# Reading a nanobody interface, one swap at a time

The target is a DUF3630 family protein from Colwellia; the sequence may be one domain of it.

Target: MSKNNPFIITKAELFDNQLLFSYQKQWFQEDIETLSTDVFSKLAEFTIIEKIQGADRENIRFSWEKRHFILNFDCYSQSCWIEGGDQQSTELIPDLVKSFELVD

Starting nanobody, the first template, numbered sequentially from its first residue: QVQLQESGGGLVQAGGSLRLSCTVSGRTDDTIYSGWFRQAAGKGREFVAAMFRSTGSTYHTDSVKGRFTISKDSAKNTMYLQMNSLKPEDTAVYYCAHLRAGGRLRRPEYYANWGQGTQVTVSS

The predicted pose of the binder on its target:
Amino acid sequence: MSKNNPFIITKAELFDNQLLFSYQKQWFQEDIETLSTDVFSKLAEFTIIEKIQGADRENIRFSWEKRHFILNFDCYSQSCWIEGGDQQSTELIPDLVKSFELVD
Amino acid sequence: QVQLQESGGGLVQAGGSLRLSCTVSGRTDDTIYSGWFRQAAGKGREFVAAMFRSTGSTYHTDSVKGRFTISKDSAKNTMYLQMNSLKPEDTAVYYCAHLRAGGRLRRPEYYANWGQGTQVTVSS
Repeated sequence: MSKNNPFIITKAELFDNQLLFSYQKQWFQEDIETLSTDVFSKLAEFTIIEKIQGADRENIRFSWEKRHFILNFDCYSQSCWIEGGDQQSTELIPDLVKSFELVD
Repeated sequence: QVQLQESGGGLVQAGGSLRLSCTVSGRTDDTIYSGWFRQAAGKGREFVAAMFRSTGSTYHTDSVKGRFTISKDSAKNTMYLQMNSLKPEDTAVYYCAHLRAGGRLRRPEYYANWGQGTQVTVSS
């Protein structure tokens, strides 16, 4: 159940061929599972391939529309972004952004 | 404002074929998935097929896989559902719609801009 998620995406934007997310409040490493679950909930279909956890960051590789992407969290910089795993996947980032358009 | 219009329904014998059309009118459409649903009498809307607009990737429910083909003609702003080897259980009103941002592909509650529907009746 995601109804107790206190983290709201305030902006999802295309920048430097990546999809950047901004959140309304500060988040920490223990929040990443909640944040990532919310991000993936916006995709029509997806498959998580692997998760790599570091000290203050996490990288989650996933597939969407037969392409590969990496969802990244960096707690120190408060950064959250998706990048393509290769050139062909990066070309779909503009479409991926549309999954996160804020709707009233 | 986006409006969808289905056409091509009719009465057909089991084993026959029919091609449905979904024509978009109005403003440029920015959705990333378009889908076909159907509704048999007394039932809810059931997912039939969908297409990812950018690459043309297609998705079908199991009961129509291999028999139905979804395609598009971008020049005519038209999506098609080619239905082959029709069975009486395919009888339904068929609808096209656009998936809203953040929605699930196979769930009708996440779709919008529904057309009026076109009746397909398959006799045995």

Every structure and every verdict on binding here comes from computation, and nothing was measured at the bench.

## G102D

Indicate whether G102D, a swap in CDR3, raises, lowers, or preserves binding to the target.

Lowers it, and by a wide margin in the prediction. In the template, the binder's Gly102 forms a backbone-to-backbone hydrogen bond with the target's Ser99. With Asp102, the model no longer finds a dependable placement for the binder. Glycine has no side chain, so a likely reason is that even a modest one disturbs this close contact. The template stays unchanged.

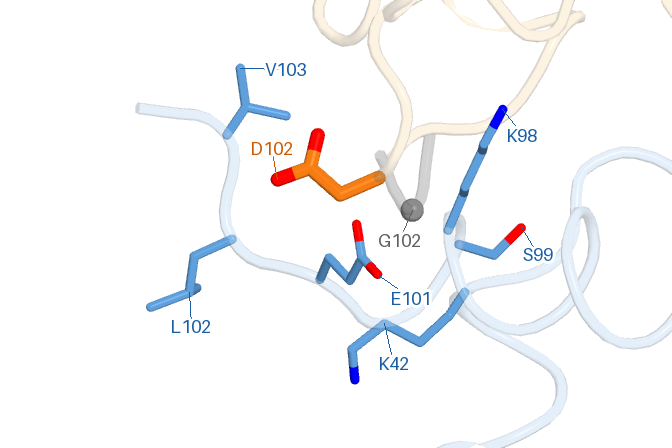
Close-up of G102D, with the old side chain gray, the new one orange and the target's residues, including Lys98, Ser99 and Glu101, blue. Only one of the repeated predictions is pictured each time, with dashes for its possible hydrogen bonds; the discussion ignores those that don't recur across predictions.

## D30L/T55V/Y59K/G103D

Evaluate the effect of D30L/T55V/Y59K/G103D on the affinity of the binder for the target.

Predicted affinity decreases sharply. The template has Asp30 (CDR1) near the target's Glu101, an unfavorable pairing of like charges, and Leu30 would remove it. In CDR2, Thr55 rests against Leu92 and Tyr59 hydrogen-bonds to Glu65. Gly103 (CDR3) lies only loosely near Lys42, Leu43 and Ala44. Lys59 and Asp103 each bring a charge opposite to that of a target residue nearby, yet the modelled complex becomes unreliable. Opposite charge alone is apparently not enough, and the four swaps cannot be told apart. The template is kept.

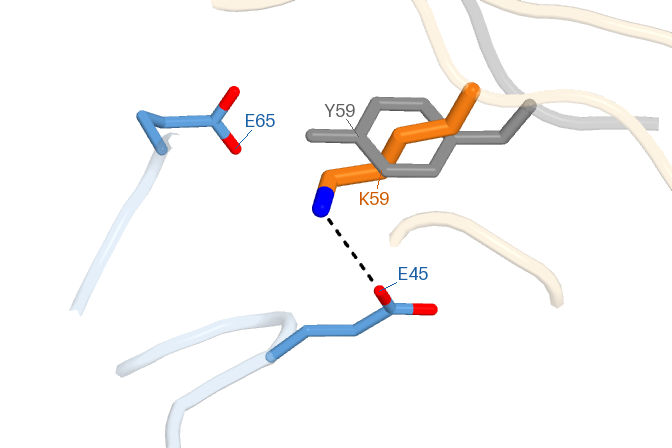
Close-up of Y59K, with the target's Glu45 and Glu65.

## I32P/S54R

Good or bad for binding: I32P/S54R?

Bad, according to the prediction, though the drop is plain rather than drastic. The template's Ile32 (CDR1) lies against the target's Lys98, while Ser54 (CDR2) hydrogen-bonds to Asp95. Neither contact can be counted on in the candidate, whose pose is uncertain. Proline is smaller and more rigid than isoleucine, which may cost some of the Lys98 contact. Arg54 is opposite in charge to Asp95, but that does not rescue the pair. The template stands.

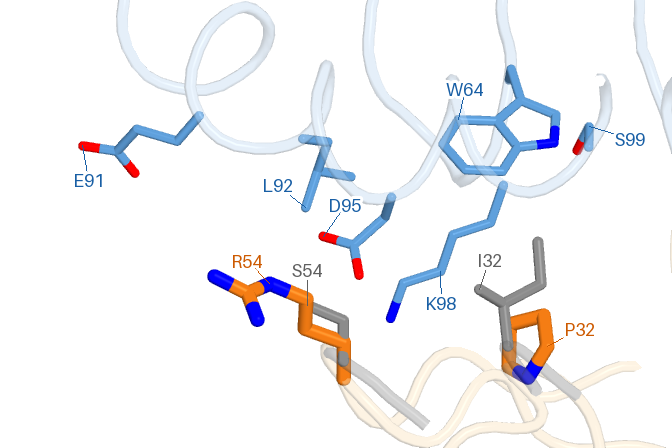
Close-up of S54R and I32P, with target residues including Trp64, Asp95 and Lys98.

## Y59R/G103Y

Rate Y59R/G103Y as positive, negative, or null for affinity.

Negative, most likely, and strongly so. Tyr59 gives the template a hydrogen bond to the target's Glu65, and Gly103 sits at the edge of the contact with Lys42, Leu43 and Ala44. Arg59 could in principle attract Glu65, but the model does not hold the candidate in any trustworthy position. Tyrosine is far larger than glycine, so crowding at position 103 is one possible cause; the pairing leaves it unproven. The template does not change.

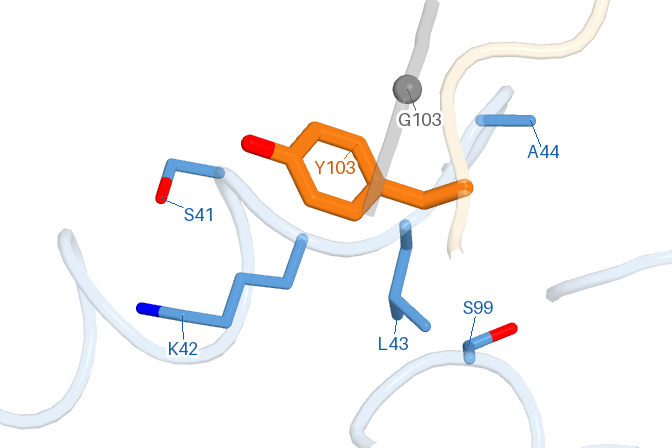
Close-up of G103Y, with target residues including Lys42, Leu43 and Ala44.

## I32E/Y59S/G102Y/G103K

Which direction does binding move with I32E/Y59S/G102Y/G103K?

Downward, a long way, in the prediction. The swaps touch the template's Ile32 contact with the target's Lys98, the Tyr59 hydrogen bond to Glu65, the Gly102 backbone bond with Ser99 and the loose approach of Gly103. No reliable interface replaces them. Glu32 offers Lys98 an opposite charge, again without visible benefit. Two neighboring glycines become much bulkier, which may be part of the trouble, but no swap can be singled out. The template carries on as before.

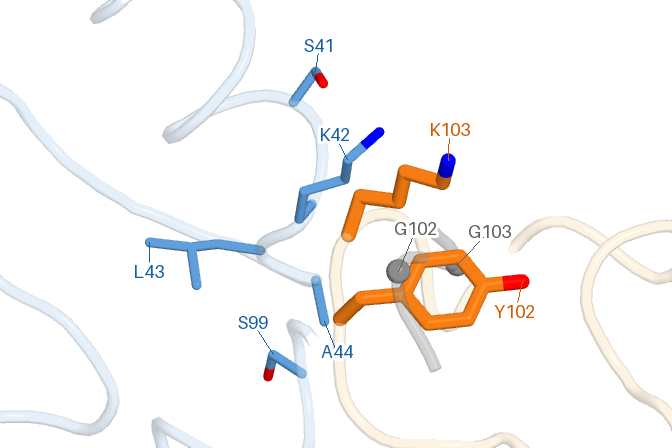
Close-up of G102Y and G103K, laid onto the earlier design's pose, with target residues including Lys42, Ala44 and Ser99.

## G102L

Indicate whether G102L raises, lowers, or preserves binding to the target.

Lowers it, with a large predicted loss. This swap stands alone, so the loss belongs to position 102. The template's Gly102 shares a backbone hydrogen bond with the target's Ser99, and with Leu102 that contact is no longer confidently modelled. Leucine still has a backbone able to hydrogen-bond, so its added bulk is the likelier problem. Gly102 remains in the template.

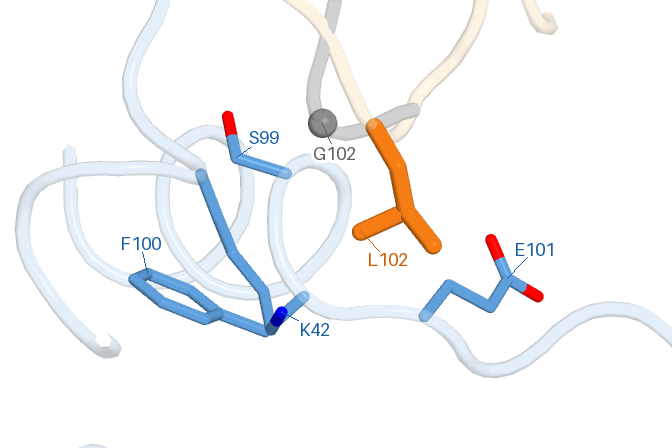
Close-up of G102L, with target residues including Lys42, Ser99 and Glu101.

## Y33E/G102Y/G103D/L105Y

Evaluate the effect of Y33E/G102Y/G103D/L105Y on the affinity of the binder for the target.

A steep decrease in affinity is predicted. In the template, Tyr33 (CDR1) touches the target's Ala44 and Glu65 and hydrogen-bonds to Trp64 and Glu65, while Leu105 (CDR3) lies against Glu45. Gly102 bonds to Ser99 through its backbone, and Gly103 stays peripheral. The candidate has no interface the model can vouch for. Glu33 would set a negative charge near the negative Glu65, a plausible source of repulsion, though three other swaps share the blame. The template is retained.

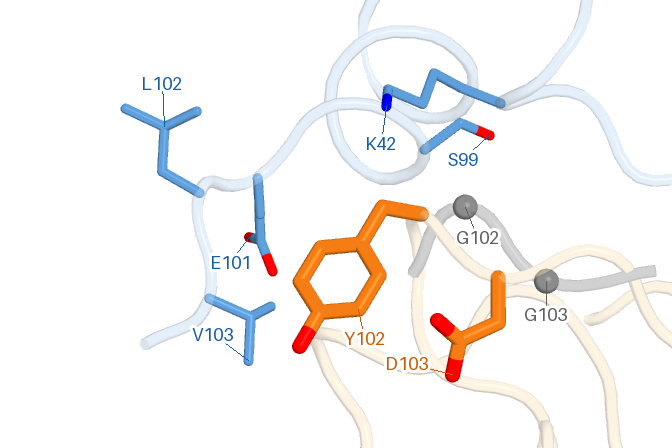
Close-up of G102Y and G103D, laid onto the earlier design's pose, with target residues including Lys42, Ser99 and Glu101.

## F52N

Good or bad for binding: F52N?

Neither good nor bad: the predicted affinity is about the same. In the template, Phe52 (CDR2) spreads across the target's Trp64, Glu65, Leu92 and Asp95. Asn52 keeps only Glu65, adding a hydrogen bond to it. Nearby, Ser54 gains a hydrogen bond to Lys98, and Thr55 gains one to Glu65 plus contact with Asp95. Against that, Thr55 leaves Leu92 and Gly102 loses its backbone bond with Ser99. The new polar contacts may offset the lost aromatic surface. With no gain, Phe52 stays in the template.

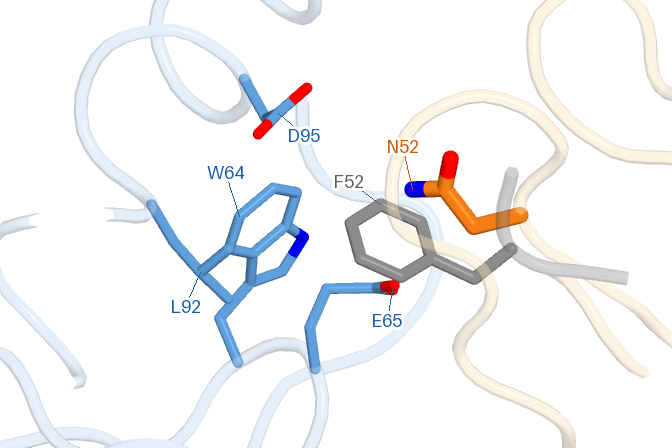
Close-up of F52N, with the target's Trp64, Glu65, Leu92 and Asp95.

## L105G

Rate L105G as positive, negative, or null for affinity.

Negative, most likely, with a severe predicted loss. Leu105 rests against the target's Glu45 in the template. Gly105 has no side chain to fill that place, and the candidate's pose cannot be trusted. As the only swap, it suggests that a substantial side chain matters here. Leu105 stays.

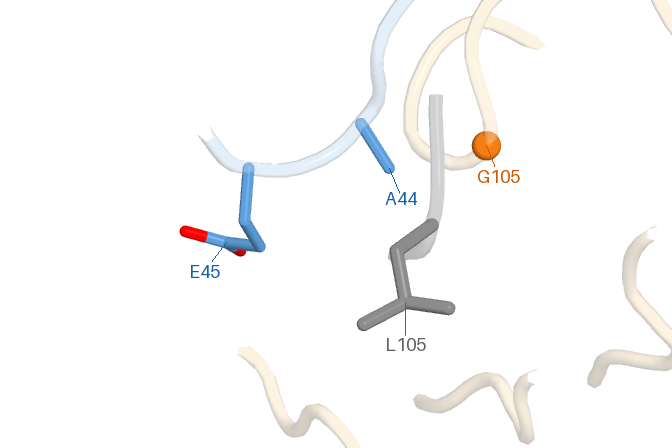
Close-up of L105G, with the target's Ala44 and Glu45.

## R53K/S54R/G103P/A112S

Which direction does binding move with R53K/S54R/G103P/A112S?

Far downward, as modelled. Arg53 (CDR2) and Ala112 (CDR3) have no steady contact with the target in the template, whereas Ser54 hydrogen-bonds to Asp95 and Gly103 lies near Lys42, Leu43 and Ala44. The candidate gives no dependable view of any of these positions. Proline is much less flexible than glycine, so Pro103 may hinder the loop, but the grouping prevents a firm assignment. The template is untouched.

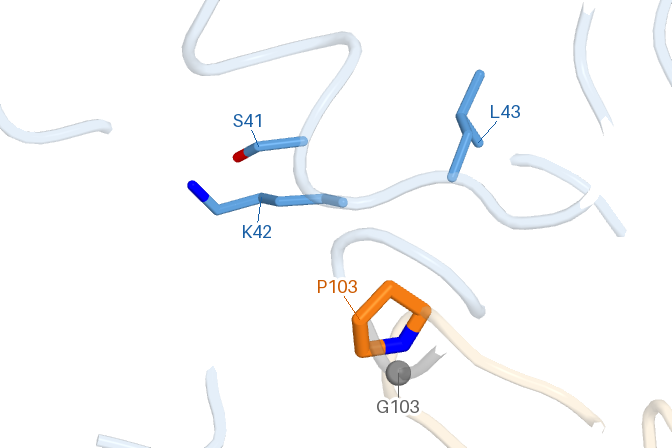
Close-up of G103P, with the target's Ser41, Lys42 and Leu43.

## S54A/Y59W

Indicate whether S54A/Y59W raises, lowers, or preserves binding to the target.

Lowers it, heavily, by the model's estimate. Both template residues make hydrogen bonds to acidic target residues: Ser54 to Asp95 and Tyr59 to Glu65. Ala54 has no polar side chain with which to keep the first. Trp59 stays aromatic but is larger and lacks tyrosine's hydroxyl. The predicted interface loses its definition, and the two swaps' shares cannot be separated. Ser54 and Tyr59 remain.

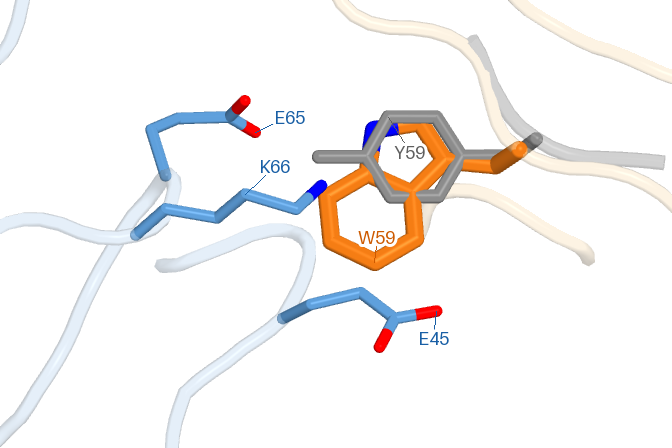
Close-up of Y59W, with the target's Glu45, Glu65 and Lys66.

## L99R

Evaluate the effect of L99R on the affinity of the binder for the target.

Affinity decreases in the prediction, plainly but not as drastically as it might. Leu99 (CDR3) makes only slight contact with the target's Ala44 in the template. Arg99 is longer and charged, a poor match for a small nonpolar neighbor, which may be why the candidate's pose becomes uncertain. So slight a contact does not fully explain the drop. Leu99 is kept.

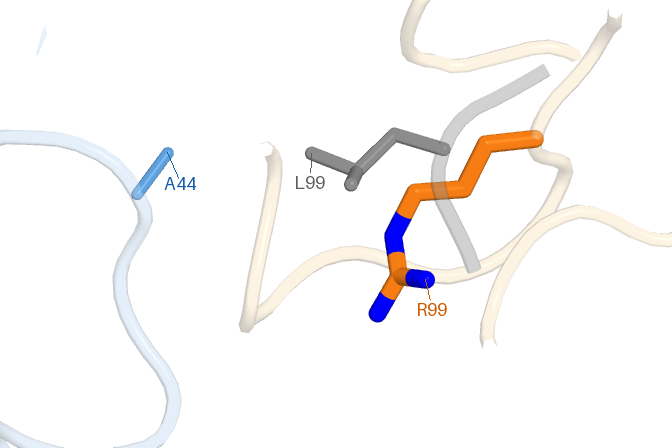
Close-up of L99R, with the target's Ala44.

## R100I/L105F

Good or bad for binding: R100I/L105F?

Good: the prediction shows a plain improvement. Arg100 (CDR3) has no steady target contact in the template, while Ile100 lightly meets the target's Lys98 and Glu101. Phe105 keeps Leu105's contact with Glu45 and adds Ala44. Tyr59 also gains contact with Glu45, and Gly103 gains a backbone hydrogen bond with Ala44. Gly102 trades its backbone partner Ser99 for Lys98, and Tyr33 lets go of Ala44. Phenylalanine's larger nonpolar surface plausibly helps, but the two swaps arrive together. Both pass into the new template.

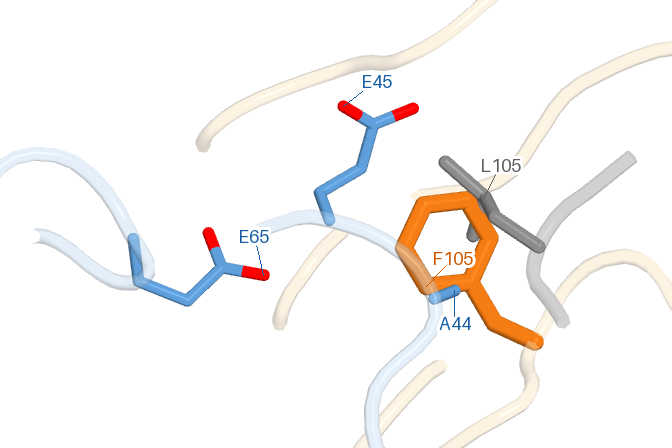
Close-up of L105F, with the target's Ala44, Glu45 and Glu65.

## D29N/G102R/F105N/R106K

Rate D29N/G102R/F105N/R106K as positive, negative, or null for affinity.

Negative, most likely, with a large predicted fall. In the current template, Asp29 (CDR1) hydrogen-bonds to the target's Lys98 through its backbone, and Gly102 does likewise, backbone to backbone. Phe105 covers Ala44 and Glu45, and Arg106 forms a salt bridge with Glu45. Lys106 would keep the positive charge, but Asn105 gives up the aromatic ring, a likely cost. No contact is modelled reliably in the candidate, and the cause stays shared. The template, with Ile100 and Phe105, holds.

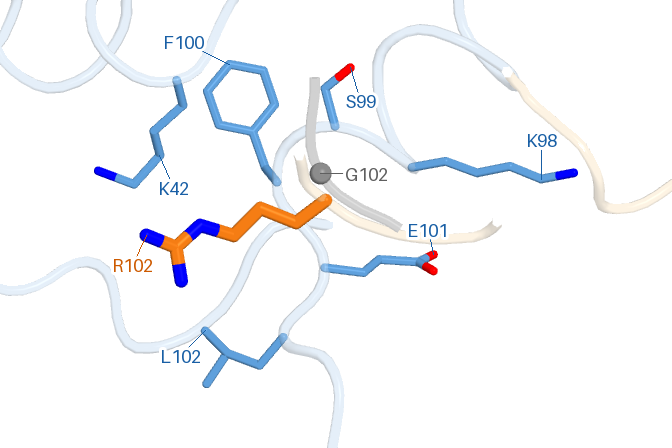
Close-up of G102R, with target residues including Lys98, Ser99 and Glu101.

## G102D, revisited

Which direction does binding move with G102D on the current template?

Upward, to a plain degree, in the prediction. The same swap was strongly unfavorable beside Arg100 and Leu105, so its effect appears to depend on the surrounding loop. Asp102 keeps the backbone hydrogen bond with the target's Lys98 and gains another with Glu101. Ala101 now touches Glu101. Arg104 gives up its side chain's bond to the backbone of Ser41, but gains a backbone-to-backbone bond and close contact with Lys42. A negative side chain near Lys98 may help, although the listed bonds are backbone ones. Asp102 joins the template.

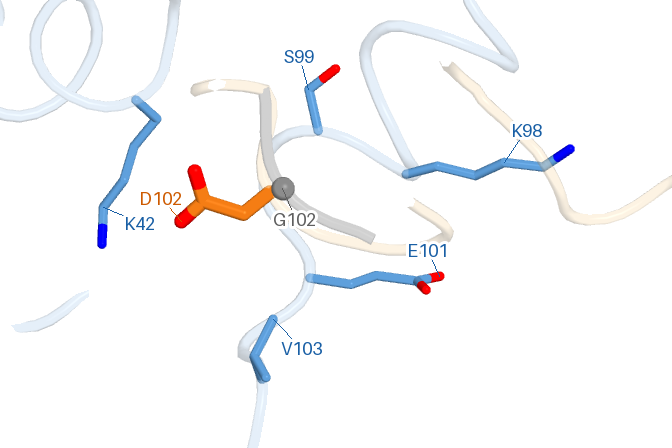
Close-up of G102D, with target residues including Lys98, Ser99 and Glu101.

## F52R/I100S/G103L/F105P

Indicate whether F52R/I100S/G103L/F105P raises, lowers, or preserves binding to the target.

Lowers it, very substantially, in the model. The template's Phe52 covers the target's Trp64, Glu65, Leu92 and Asp95, and Phe105 covers Ala44 and Glu45. Gly103 now holds backbone hydrogen bonds with Lys42, Ala44 and Ser99, while Ile100 is only a light contact with Lys98 and Glu101. None survives with confidence. Losing two aromatic side chains at once is a reasonable suspect, but the swaps cannot be disentangled. The template is preserved.

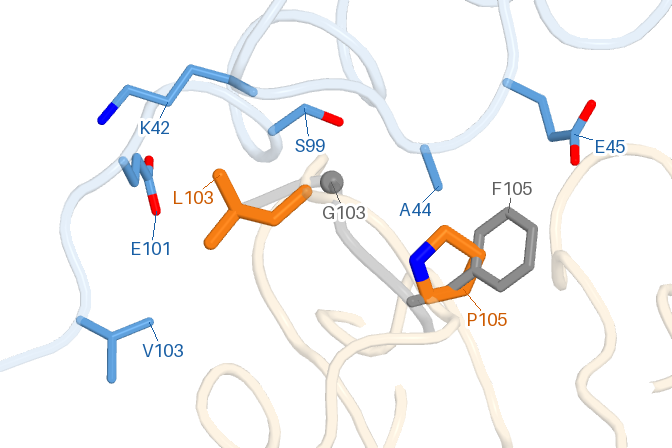
Close-up of G103L and F105P, laid onto the earlier design's pose, with target residues including Lys42, Ala44 and Glu45.

## D30T/I32V/Y33F/S57G

Evaluate the effect of D30T/I32V/Y33F/S57G on the affinity of the binder for the target.

Affinity is predicted to drop a great deal. The template's Tyr33 touches the target's Glu65 and hydrogen-bonds to it, and Ile32 lies along Lys98. Asp30 only grazes Lys98, as Ser57 (CDR2) does Glu65 and Lys66. Phe33 keeps the aromatic ring but lacks the hydroxyl, so the bond to Glu65 is probably lost. The other swaps may contribute to the candidate's poorly defined pose. All four original residues stay.

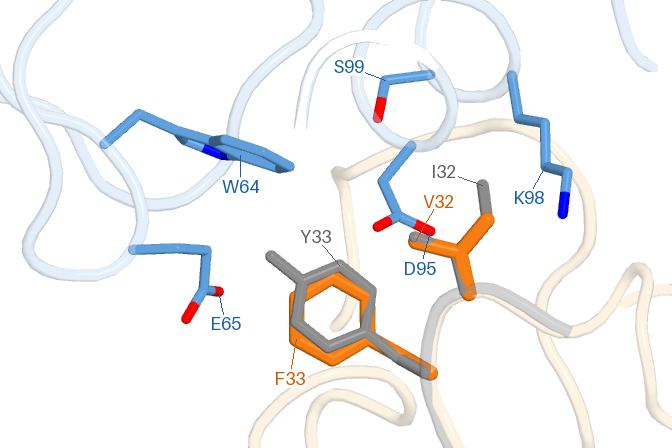
Close-up of Y33F and I32V, laid onto the earlier design's pose, with target residues including Trp64, Glu65 and Lys98.

## D102I

Good or bad for binding: D102I?

Bad, and severely so in the prediction. Asp102 contributes backbone hydrogen bonds with the target's Lys98 and Glu101 in the template. Ile102 has a backbone too, but its side chain is bulky and nonpolar where the template has a charge, which may suit these charged neighbors poorly. The model finds no secure pose, and this lone swap is responsible. Asp102 is retained.

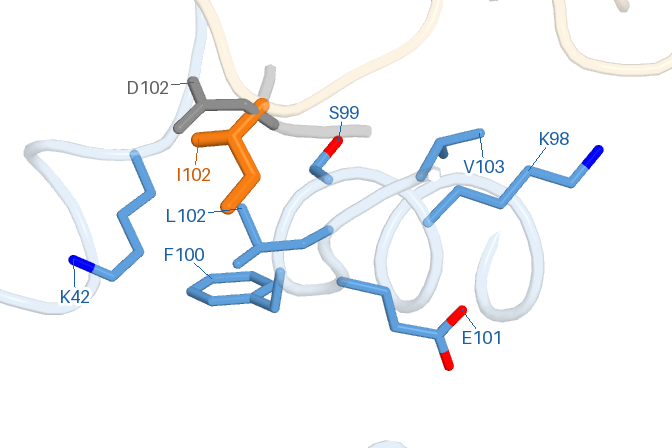
Close-up of D102I, with target residues including Lys98, Ser99 and Glu101.

## D30N/T31V/S57T/Y110F

Rate D30N/T31V/S57T/Y110F as positive, negative, or null for affinity.

Positive, most likely, with a plain predicted gain. The direct contacts hardly move: Asn30 still brushes the target's Lys98, Val31 (CDR1) has no steady contact, Thr57 stays at the fringe of Glu65 and Lys66, and Phe110 (CDR3) still lies against Val103. The one recorded difference is that the binder's Arg53 no longer sits close to Lys98, easing a like-charge clash. That may help, but it hardly accounts for the whole gain, and no single swap earns the credit. All four enter the template.

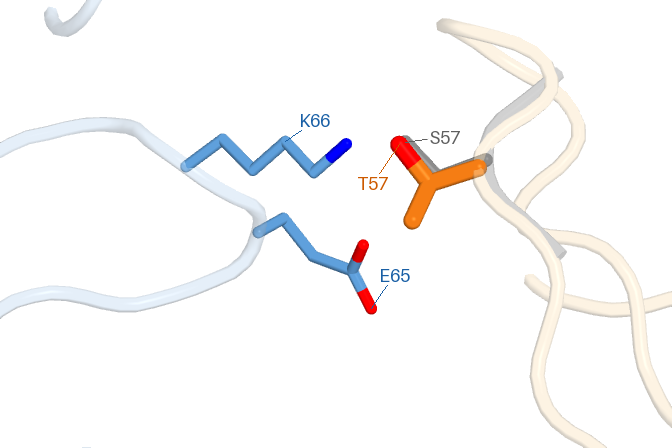
Close-up of S57T, with the target's Glu65 and Lys66.

## The overall best

This last template is the best design overall, predicted to bind far better than the starting nanobody. It carries D30N/T31V/S57T/R100I/G102D/L105F/Y110F, and its modelled interface is confident.

Final design: QVQLQESGGGLVQAGGSLRLSCTVSGRTDNVIYSGWFRQAAGKGREFVAAMFRSTGTTYHTDSVKGRFTISKDSAKNTMYLQMNSLKPEDTAVYYCAHLIADGRFRRPEFYANWGQGTQVTVSS

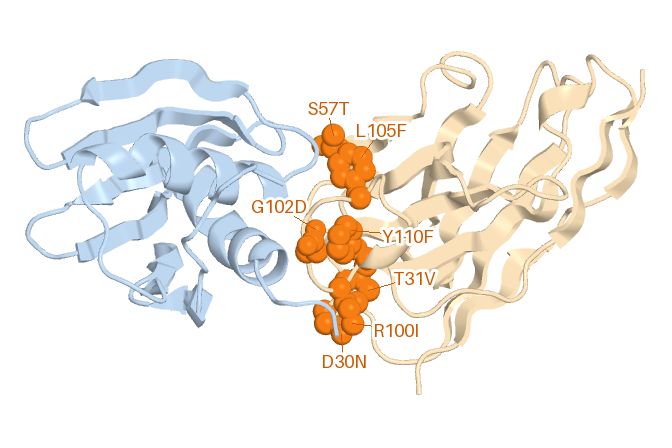
The whole final complex, with the target pale blue, the binder pale orange, and the side chains that differ from the start shown as orange spheres.

## What this target wants from a binder

The predictions favor a CDR3 that lies close to the target through its backbone. Positions 102 and 103 carry much of this, bonding to Lys42, Ala44, Lys98, Ser99 and Glu101. At 102, aspartate is favored once Ile100 and Phe105 are present, but not before; leucine and isoleucine each fail alone. At 103, glycine looks safest, since every replacement fails, though always in company.

Position 105 calls for a sizeable nonpolar side chain against Ala44 and Glu45. Phenylalanine is favored alongside Ile100, and glycine is clearly poor. Arg106 supplies a salt bridge to Glu45 and is worth keeping, while Leu99 should not become arginine.

Around Glu65, tyrosines at 33 and 59 combine aromatic contact with hydrogen bonding. Their replacements all fail, but never alone. Ser54, bonded to Asp95, and Ile32, beside Lys98, deserve the same cautious respect. Phe52 offers broad contact, yet asparagine is predicted to serve about equally well.

Above all, the predictions advise against trusting opposite charge by itself, or adding bulk to the CDR3 glycines without considering their neighbors. The same swap can fail in one loop and succeed in another.